The target is a bacterial DUF4242 domain-containing protein.

Target sequence: MPKFVIERDLSPGQVPSDDQIREDSLKSLQVLRELGPETQWIQGYVTDDKIYCIYYAPDESLVLEHARRGGFRADRVTAVRRLLDPTNFQ

Starting antibody Fv, with each chain numbered sequentially: VH: QVQLVQSGAEVKKPGASVKVSCKASGYDSKYGFSHWVRQAPGQGLEWMGEIRLRNGKTNYNEKFNTRVTMTRDTSTSTVYMELSSLRSEDTAVYYCVLSEFVTIRDLKQYWGQGTTVTVSS VL: DIQLTQSPSFLSASVGDRVTITCSASTSVRNLEWYQQKPGKAPKLLIYTVDGLQSGVPSRFSGSGSGTEFTLTISSLQPEDFATYYCHQIYGPTVTFGQGTKLEIK

Computed backbone of the complex, before any changes:
């Protein structure tokens, strides 16, 4: 299953509140149910100027369709070529 | 060059079924969604449902859920919409639509020419 | 279900005018799209993601809004802009269009 990193830009000083994160996450999960089980949200990382989301999806177009339906930004979508995990280098 | 070509006009009686075809000539991808939208004479647009070309998964408008079936044939790049138990209010032009993001800023969307379905006694 | 109500239903304006069409949703929506349809033709997507201009659409078209209120603006009306305009929302299992706004040129 291909994995994608999605970057979602934030305006300066616009880090979402916990309530906004909850609402956005619930909306994202509803859209994922409509798109089907091939698209899975793994994790999201909120920073001062971006949200980085990690998804499994069969293709980039489905990641973009999720963003379109949910009203989420998708400023850059990058396919993951390899995972680096320290436990694999013990 | 992608073109969506739909089957010809149909005249049906109430209670019958209609199956409209939509062939996507020149479309080489299977990652898109196909939608069906209808428009009754002098009226606005109404979304009927969608089918994912990759796997055939469908999502239907609740209004049509018991009467509509969408299928696709990947070998001929053709999608179908079948509407059963036809009523006079189903008289409309039926459009197929094909939609696929290629990149963030490149949403490809193609519309068929429309198929007129007339339901009359 | 989400109801989309456009205002006005009919609008007459002159070439060069600034035209604004509104779309009100019965509940808050995160995404709204705008379509143009000319008589006898299939609809054409103008704006996706509230304010994203579709490729090949002239820059005189713009979208804005949030929550329950959204607008389509044509900054300087051209003769080819004579059409019916629809707002459209694709949230969840309910996908709806507004009733349409017919724009005629004086």
């Amino acid at each position: 299953m291909p994995k994608f990193v999605i970057e979602r830009d934030l305006s300066p000083g616009q880090v979402p509140s916990d309530d906004q994160i909850r609402e956005d996450s619930l909306k994202s999960l509803q859209v994922l149910r409509e798109l089907g089980p091939e698209t899975q949200w793994i994790q999201g990382y909120v920073t001062d100027d971006k949200i980085y989301c990690i998804y499994y999806a069969p293709d980039e177009s489905l990641v973009l369709e999720h963003a379109r339906r949910g009203g989420f930004r998708a400023d850059r979508v990058t396919a993951v070529r390899r995972l680096l995990d320290p436990t694999n280098f013990q | 060059q992608v073109q969506l070509v739909q089957s010809g006009a149909e005249v049906k009686k109430p209670g019958a079924s209609v199956k409209v075809s939509c062939k996507a000539s020149g479309y080489d991808s299977k990652y898109g969604f196909s939608h069906w939208v209808r428009q009754a004479p002098g009226q606005g647009l109404e979304w009927m449902g969608e089918i994912r070309l990759r796997n055939g998964k469908t999502n239907y408008n609740e209004k049509f859920n018991t009467r509509v079936t969408m299928t696709r044939d990947t070998s001929t790049s053709t999608v179908y919409m079948e509407l059963s138990s036809l009523r006079s209010e189903d008289t409309a032009v039926y459009y197929c639509v094909l939609s696929e993001f290629v990149t963030i800023r490149d949403l490809k969307q193609y519309w068929g020419q429309g198929t007129t379905v007339t339901v009359s006694s | 279900d989400i109801q989309l109500t456009q205002s006005p239903s009919f609008l007459s304006a002159s070439v060069g005018d600034r035209v604004t069409i509104t779309c009100s949703a019965s509940t808050s929506v995160r995404n709204l799209e705008w379509y143009q349809q000319k008589p006898g033709k299939a609809p054409k997507l103008l704006i996706y993601t509230v304010d994203g201009l579709q490729s090949g659409v002239p820059s005189r078209f713009s979208g804005s809004g949030s929550g329950t209120e959204f607008t389509l603006t044509i900054s300087s009306l051209q003769p080819e802009d004579f059409a019916t305009y629809y707002c459209h929302q694709i949230y969840g299992p309910t996908v709806t269009f507004g009733q349409g706004t017919k724009l005629e040129i004086k």

All structures and binding outcomes here are computer predictions rather than measurements.

## Trial 1: Heavy K57L

Given heavy K57L, the model would expect binding that is essentially unaltered. The swap trades a positive charge in CDR-H2 for a hydrophobic side chain, but neither version docks reliably enough to compare contacts. The starting design remains the template, the best design so far, on which each trial builds.

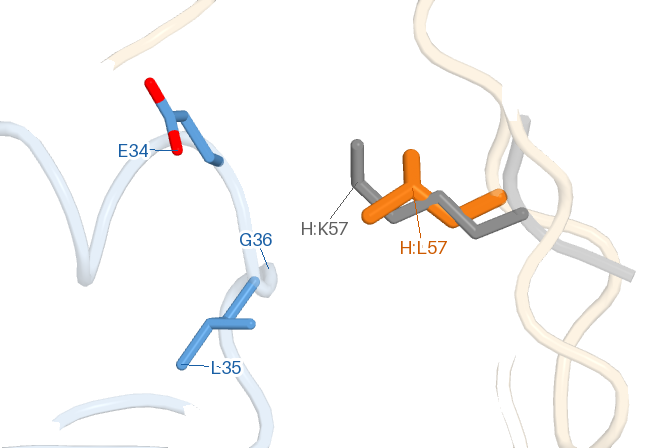
Heavy K57L, with the old side chain in gray, the new one in orange and target Glu34, Leu35 and Gly36 in blue. Here and below, any dashes link polar atoms that lie close in one sampled model; a bond that most other predictions lack is treated as absent in the text.

## Trial 2: Heavy E50Y

Under heavy E50Y, predicted affinity for the target goes down. A CDR-H2 carboxylate becomes a bulky, neutral ring. Without a dependable pose, contacts cannot explain the drop, and heavy Glu50 stays.

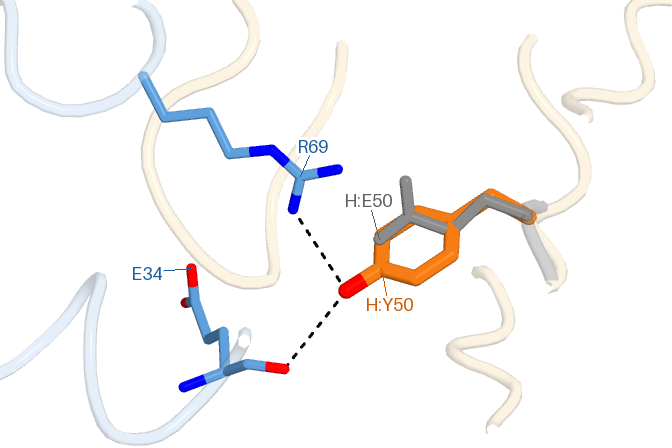
Heavy E50Y with target Glu34 and Arg69.

## Trial 3: Heavy Y31F and T103I, light Y91L

Seemingly, the variant with heavy Y31F, heavy T103I and light Y91L has lower predicted affinity than the template. CDR-H1, CDR-H3 and CDR-L3 each lose a hydroxyl, and the last also loses a ring. The docking remains uncertain, so the cause is unclear. None of the swaps is kept.

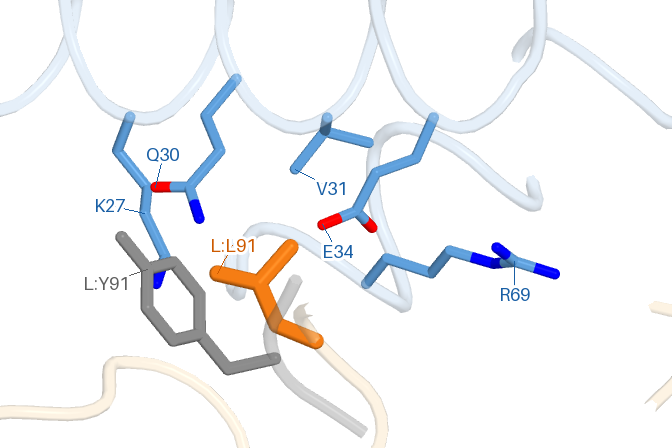
Light Y91L with target Lys27, Gln30, Val31, Glu34 and Arg69.

## Trial 4: Light R30K

Given light R30K, the model would expect much the same binding. This CDR-L1 swap preserves a long, positive side chain. There are still no trustworthy contacts to read, and the template keeps its arginine.

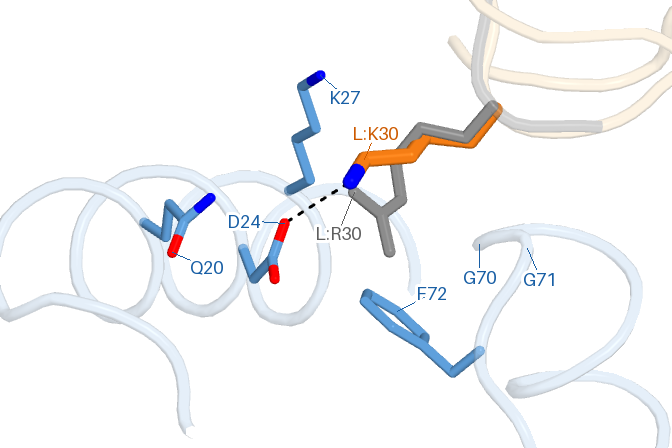
Light R30K with target residues including Asp24, Lys27 and Gly71.

## Trial 5: Heavy R54W and V102Y, light G92R

Under heavy R54W, heavy V102Y and light G92R, computed affinity falls. The swaps add bulk to CDR-H2, CDR-H3 and CDR-L3, but with no settled pose it is unclear which matters. All three are dropped.

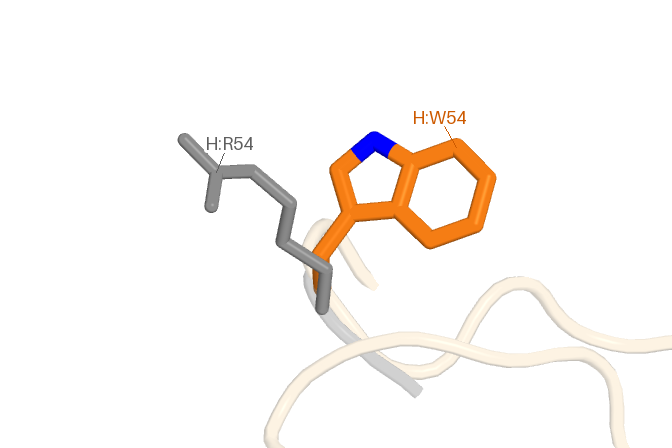
Heavy R54W, with the old binder overlaid on the new pose and no target residue near enough to draw.

## Trial 6: Heavy I104V

The heavy I104V variant's predicted affinity is higher than the template's. With one carbon fewer in CDR-H3, the antibody now takes up a credible pose, in which heavy Val104 rests against target Asp75, Arg76 and Val77. Both side chains are branched and hydrophobic, so the smaller one may simply fit this strand better. The variant becomes the template.

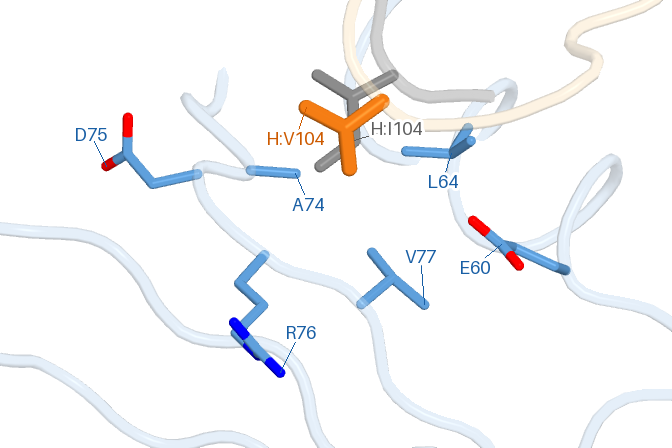
Heavy I104V with target residues including Asp75, Arg76 and Val77.

## Trial 7: Heavy Y31W, E100I and F101Y

Given heavy Y31W, E100I and F101Y, the model would expect greatly diminished binding. In the template, heavy Tyr31 lies against target Asp59, and heavy Glu100 only grazes target Ser61. Its CDR-H3 neighbor Phe101 covers target Leu64, Glu65 and Arg68, while its backbone hydrogen-bonds to Ser61. The variant has no reliable pose. Larger rings may crowd the interface, though no single swap can be blamed, and all are discarded.

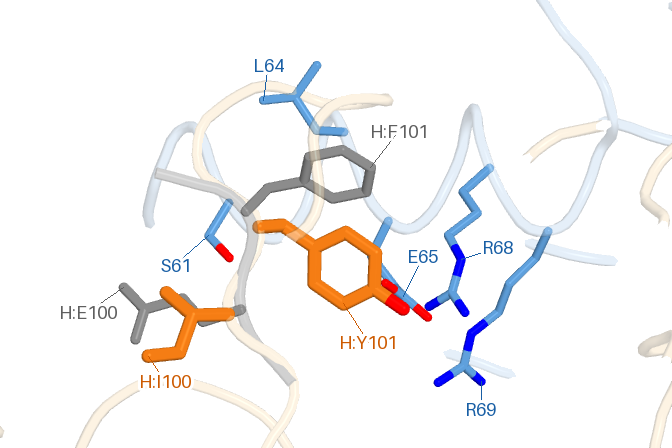
Heavy F101Y and E100I, overlaid on the template's pose, with target Ser61, Leu64, Glu65, Arg68 and Arg69.

## Trial 8: Heavy F33L

Under heavy F33L, predicted affinity goes down sharply. Heavy Phe33, in CDR-H1, nestles against target Leu35, Leu62 and Glu65, and with leucine there the docking becomes uncertain. Hydrophobicity alone appears insufficient: spanning these helical residues probably takes a broad, flat ring. The phenylalanine stays.

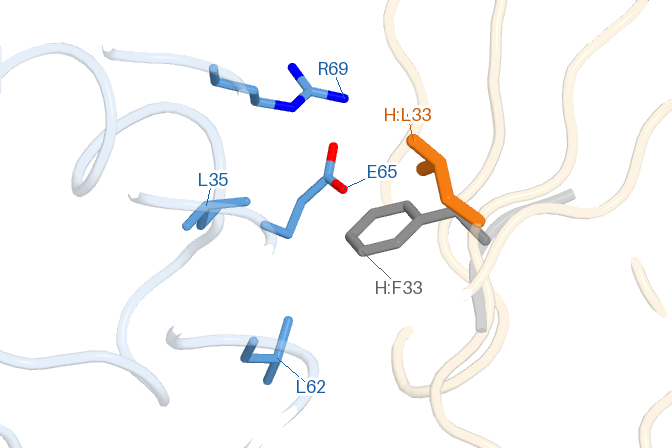
Heavy F33L with target Leu35, Leu62, Glu65 and Arg69.

## Trial 9: Heavy F101R

Seemingly, the heavy F101R variant's modelled affinity is far below the template's. The ring that lies across target Leu64, Glu65 and Arg68 is gone, and so is the clear pose. Arginine could in principle pair with Glu65, but it is probably a poor cover for Leu64 and may repel Arg68. The template is unchanged.

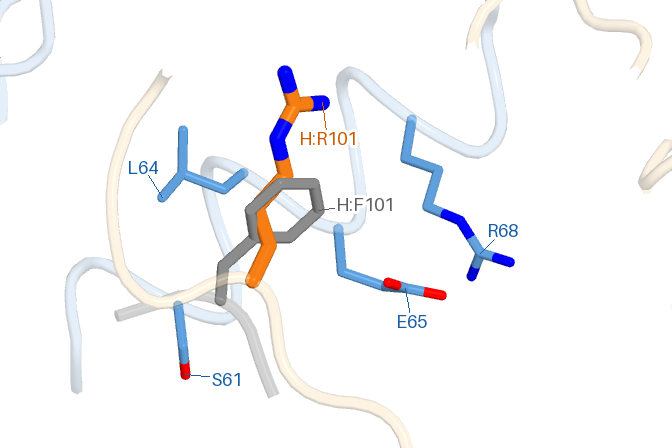
Heavy F101R with target Ser61, Leu64, Glu65 and Arg68.

## Trial 10: Light E33P

Given light E33P, the model would expect much weaker binding. Light Glu33, in CDR-L1, forms a salt bridge with target Arg68, whereas the variant cannot be placed with confidence. Proline removes the charge and constrains the backbone, and either could contribute. The glutamate is retained.

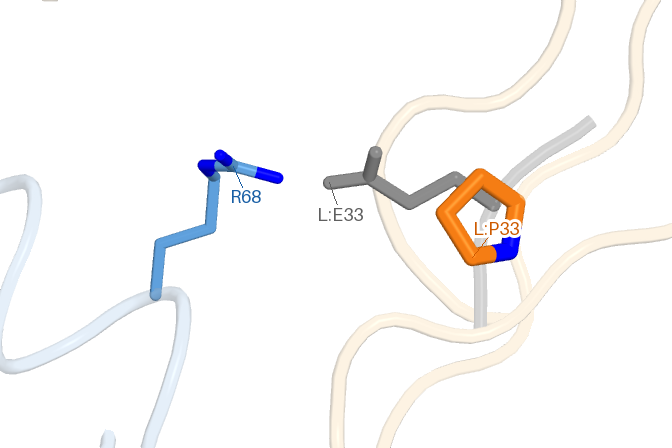
Light E33P with target Arg68.

## Trial 11: Heavy E100G and F101I, light G92S

Under heavy E100G, heavy F101I and light G92S, computed affinity drops steeply, and no convincing pose remains. In the template, heavy Glu100 and light Gly92 merely brush target Ser61 and Lys27, respectively. That makes the loss of the well-packed heavy Phe101 ring the natural suspect, although moving glycines in and out can also reshape loops. The swaps are set aside.

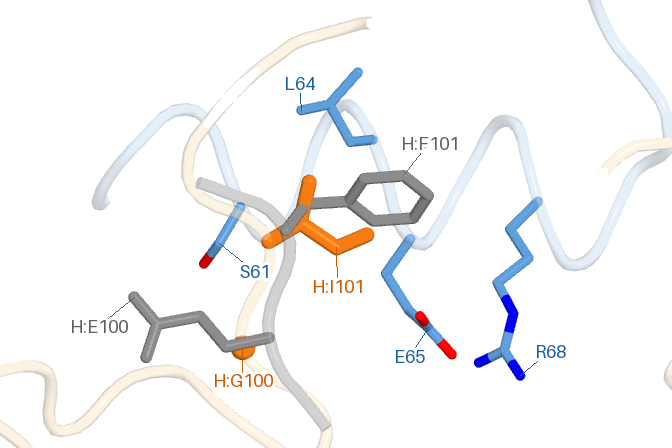
Heavy F101I and E100G with target Ser61, Leu64, Glu65 and Arg68.

## Trial 12: Heavy R54P, light R30T and T49V

The variant with heavy R54P, light R30T and light T49V has far lower predicted affinity than the template. Beforehand, heavy Arg54 pairs with target Glu38 and touches Pro58. Light Arg30 forms salt bridges with target Glu23 and Asp24 and touches Gly71, while light Thr49, in CDR-L2, leans on target Arg68. Afterward, the docking is unresolved. Lost charge pairs or a proline-stiffened loop could be responsible, and nothing carries forward.

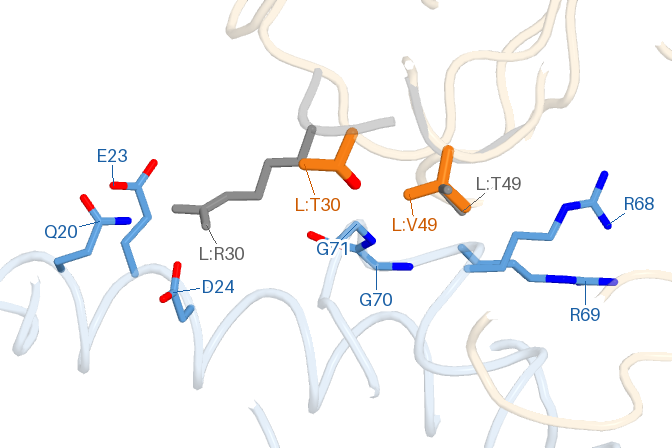
Light R30T and T49V, overlaid on the template's pose, with target residues including Glu23, Asp24 and Arg68.

## Trial 13: Heavy E50S and F101L, light E33D

Given heavy E50S, heavy F101L and light E33D, the model would expect severely diminished binding. In the template, heavy Glu50 forms a salt bridge with target Arg69, while light Glu33 and heavy Phe101 both engage target Arg68. Serine has no charge, aspartate has less reach and leucine has no ring. Any of these might explain why the variant lacks a dependable pose, and the template stands.

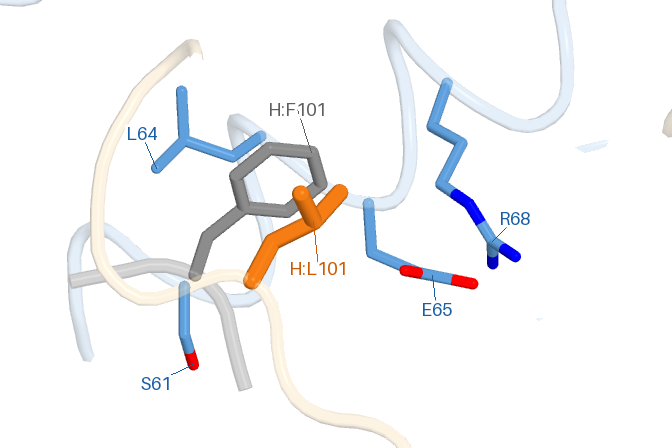
Heavy F101L with target Ser61, Leu64, Glu65 and Arg68.

## Trial 14: Heavy R54F

Under heavy R54F, predicted affinity goes up substantially. The salt bridge to target Glu38 disappears, and the new CDR-H2 ring lies against Glu38 and Pro58. Heavy Tyr31 gains contact with target Pro58 and Leu62, and heavy Asn55 with target Glu38, although heavy Phe101 loses its backbone hydrogen bond to target Ser61.

Aromatic rings pack well against proline, and that snug fit is plausibly worth more here than the charge pair. The swap joins the template.

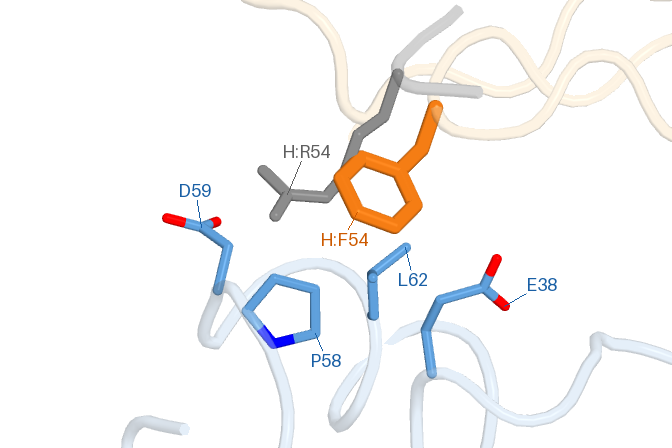
Heavy R54F with target Glu38, Pro58, Asp59 and Leu62.

## Trial 15: Light I90V

Seemingly, the light I90V variant's computed affinity is about the same as the template's. Either side chain at this CDR-L3 position sits against target Arg68 and Arg69, suggesting that the extra carbon contributes little. The template keeps isoleucine.

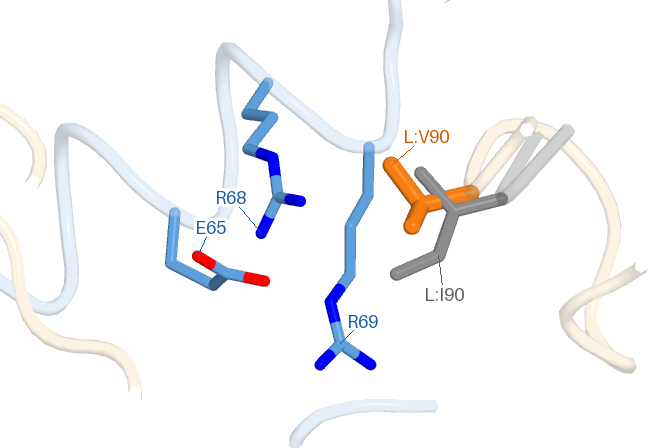
Light I90V with target Glu65, Arg68 and Arg69.

## Trial 16: Light N31Y

Given light N31Y, the model would expect binding that is diminished. Light Asn31, in CDR-L1, hydrogen-bonds to the backbone of target Arg68. Tyrosine instead reaches the backbone of target Arg73 and rests on Gly71. Meanwhile, heavy Leu107 loses contact with target Arg68, and light Tyr91 loses its backbone hydrogen bond to target Lys27. The larger residue may nudge the interface out of register, and it is not adopted.

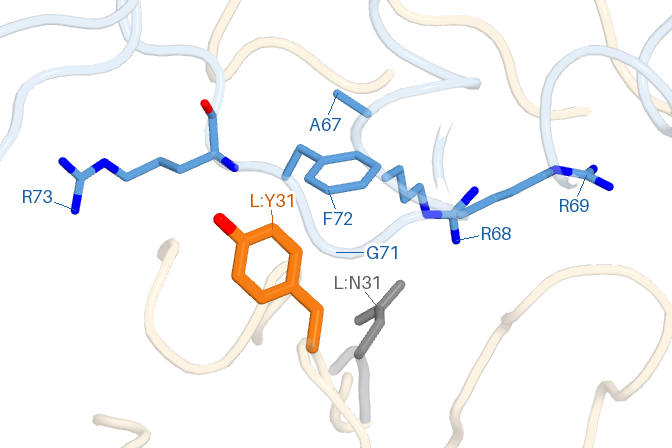
Light N31Y with target residues including Arg68, Gly71 and Arg73.

## Trial 17: Heavy D28N, R52L and T103S

Under heavy D28N, R52L and T103S, predicted affinity rises. Heavy Arg52, in CDR-H2, hydrogen-bonds to the backbone of target Glu34 and touches Leu35, but sits near the like charge of target Arg69. Leucine keeps only the Leu35 contact. Nearby, heavy Asn55 gains a hydrogen bond to the backbone of target Leu35, and heavy Lys57 settles against target Glu34 and Gly36, while heavy Tyr31 leaves target Leu62.

Heavy position 28 has no lasting contact in either form. Heavy Thr103 hydrogen-bonds to target Glu60, whereas serine just skims Glu60 and Leu64. Relief of charge repulsion is a reasonable explanation for the gain, but no swap is tested alone. All three enter the template.

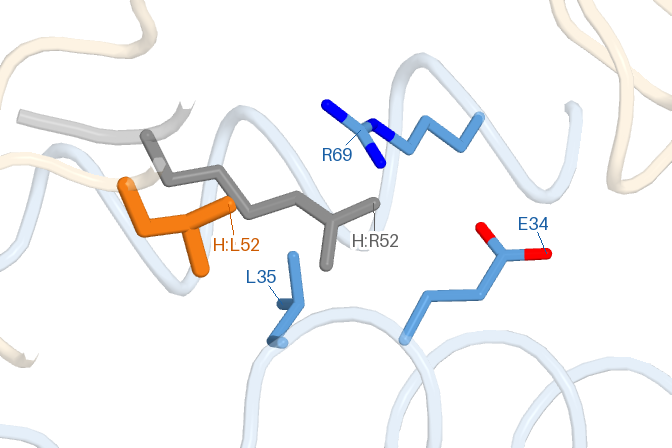
Heavy R52L with target Glu34, Leu35 and Arg69.

## Trial 18: Light P93S

The light P93S variant's modelled affinity is lower than the template's. Light Pro93, in CDR-L3, makes only glancing contact with target Gln30 and Glu34. Serine presses against Glu34 and bonds to it through its own backbone. However, light Tyr91 loses its backbone hydrogen bond to target Lys27 and its contact with Gly70, and heavy Leu52 shifts from target Leu35 to Leu62. Proline may serve mainly to hold the loop in shape, and it stays.

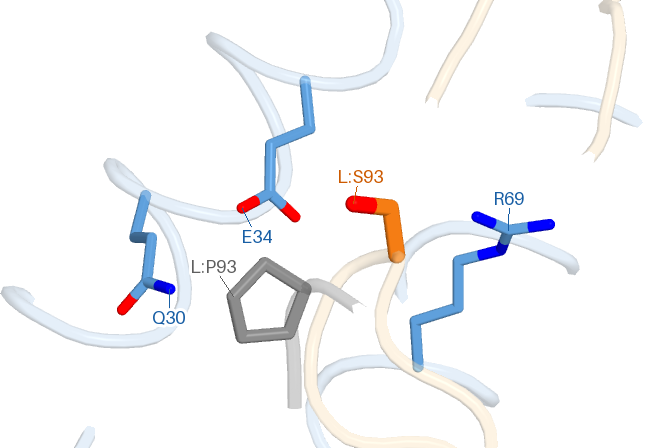
Light P93S with target Gln30, Glu34 and Arg69.

## The resulting design

The best design is the variant from trial 17, carrying heavy D28N, R52L, R54F, T103S and I104V with an unchanged light chain. It is predicted to bind far better than the start, with moderate confidence in its interface.

Final sequence: VH: QVQLVQSGAEVKKPGASVKVSCKASGYNSKYGFSHWVRQAPGQGLEWMGEILLFNGKTNYNEKFNTRVTMTRDTSTSTVYMELSSLRSEDTAVYYCVLSEFVSVRDLKQYWGQGTTVTVSS VL: DIQLTQSPSFLSASVGDRVTITCSASTSVRNLEWYQQKPGKAPKLLIYTVDGLQSGVPSRFSGSGSGTEFTLTISSLQPEDFATYYCHQIYGPTVTFGQGTKLEIK

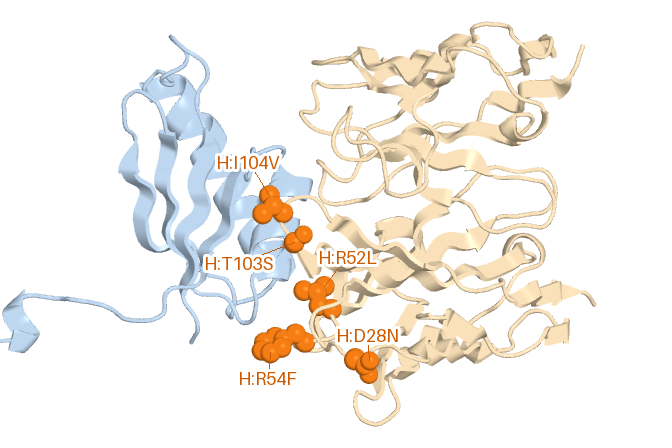
The final complex, with the target in pale blue, the binder in pale orange and side chains that differ from the start as orange spheres.

## What this target wants from a binder

The predictions favor an interface built around target Arg68 and Arg69, with a glutamate for each: light Glu33 and heavy Glu50, respectively. Phenylalanines at heavy 33 and 101 cover the neighboring helical surface. Light Asn31 supplies a compact hydrogen bond to the target backbone, and light 90 accepts either isoleucine or valine.

Around that core, they favor valine at heavy 104 against the target's strand and phenylalanine at heavy 54 beside target Pro58. Leucine at heavy 52 and a positive charge at light 30, facing target Asp24, also look suitable, though that evidence comes from combined swaps.

They disfavor replacing the central rings or glutamates, putting a bulky tyrosine at light 31, and loosening light Pro93 to serine. On this target, a new contact appears to help only when the surrounding interface holds together.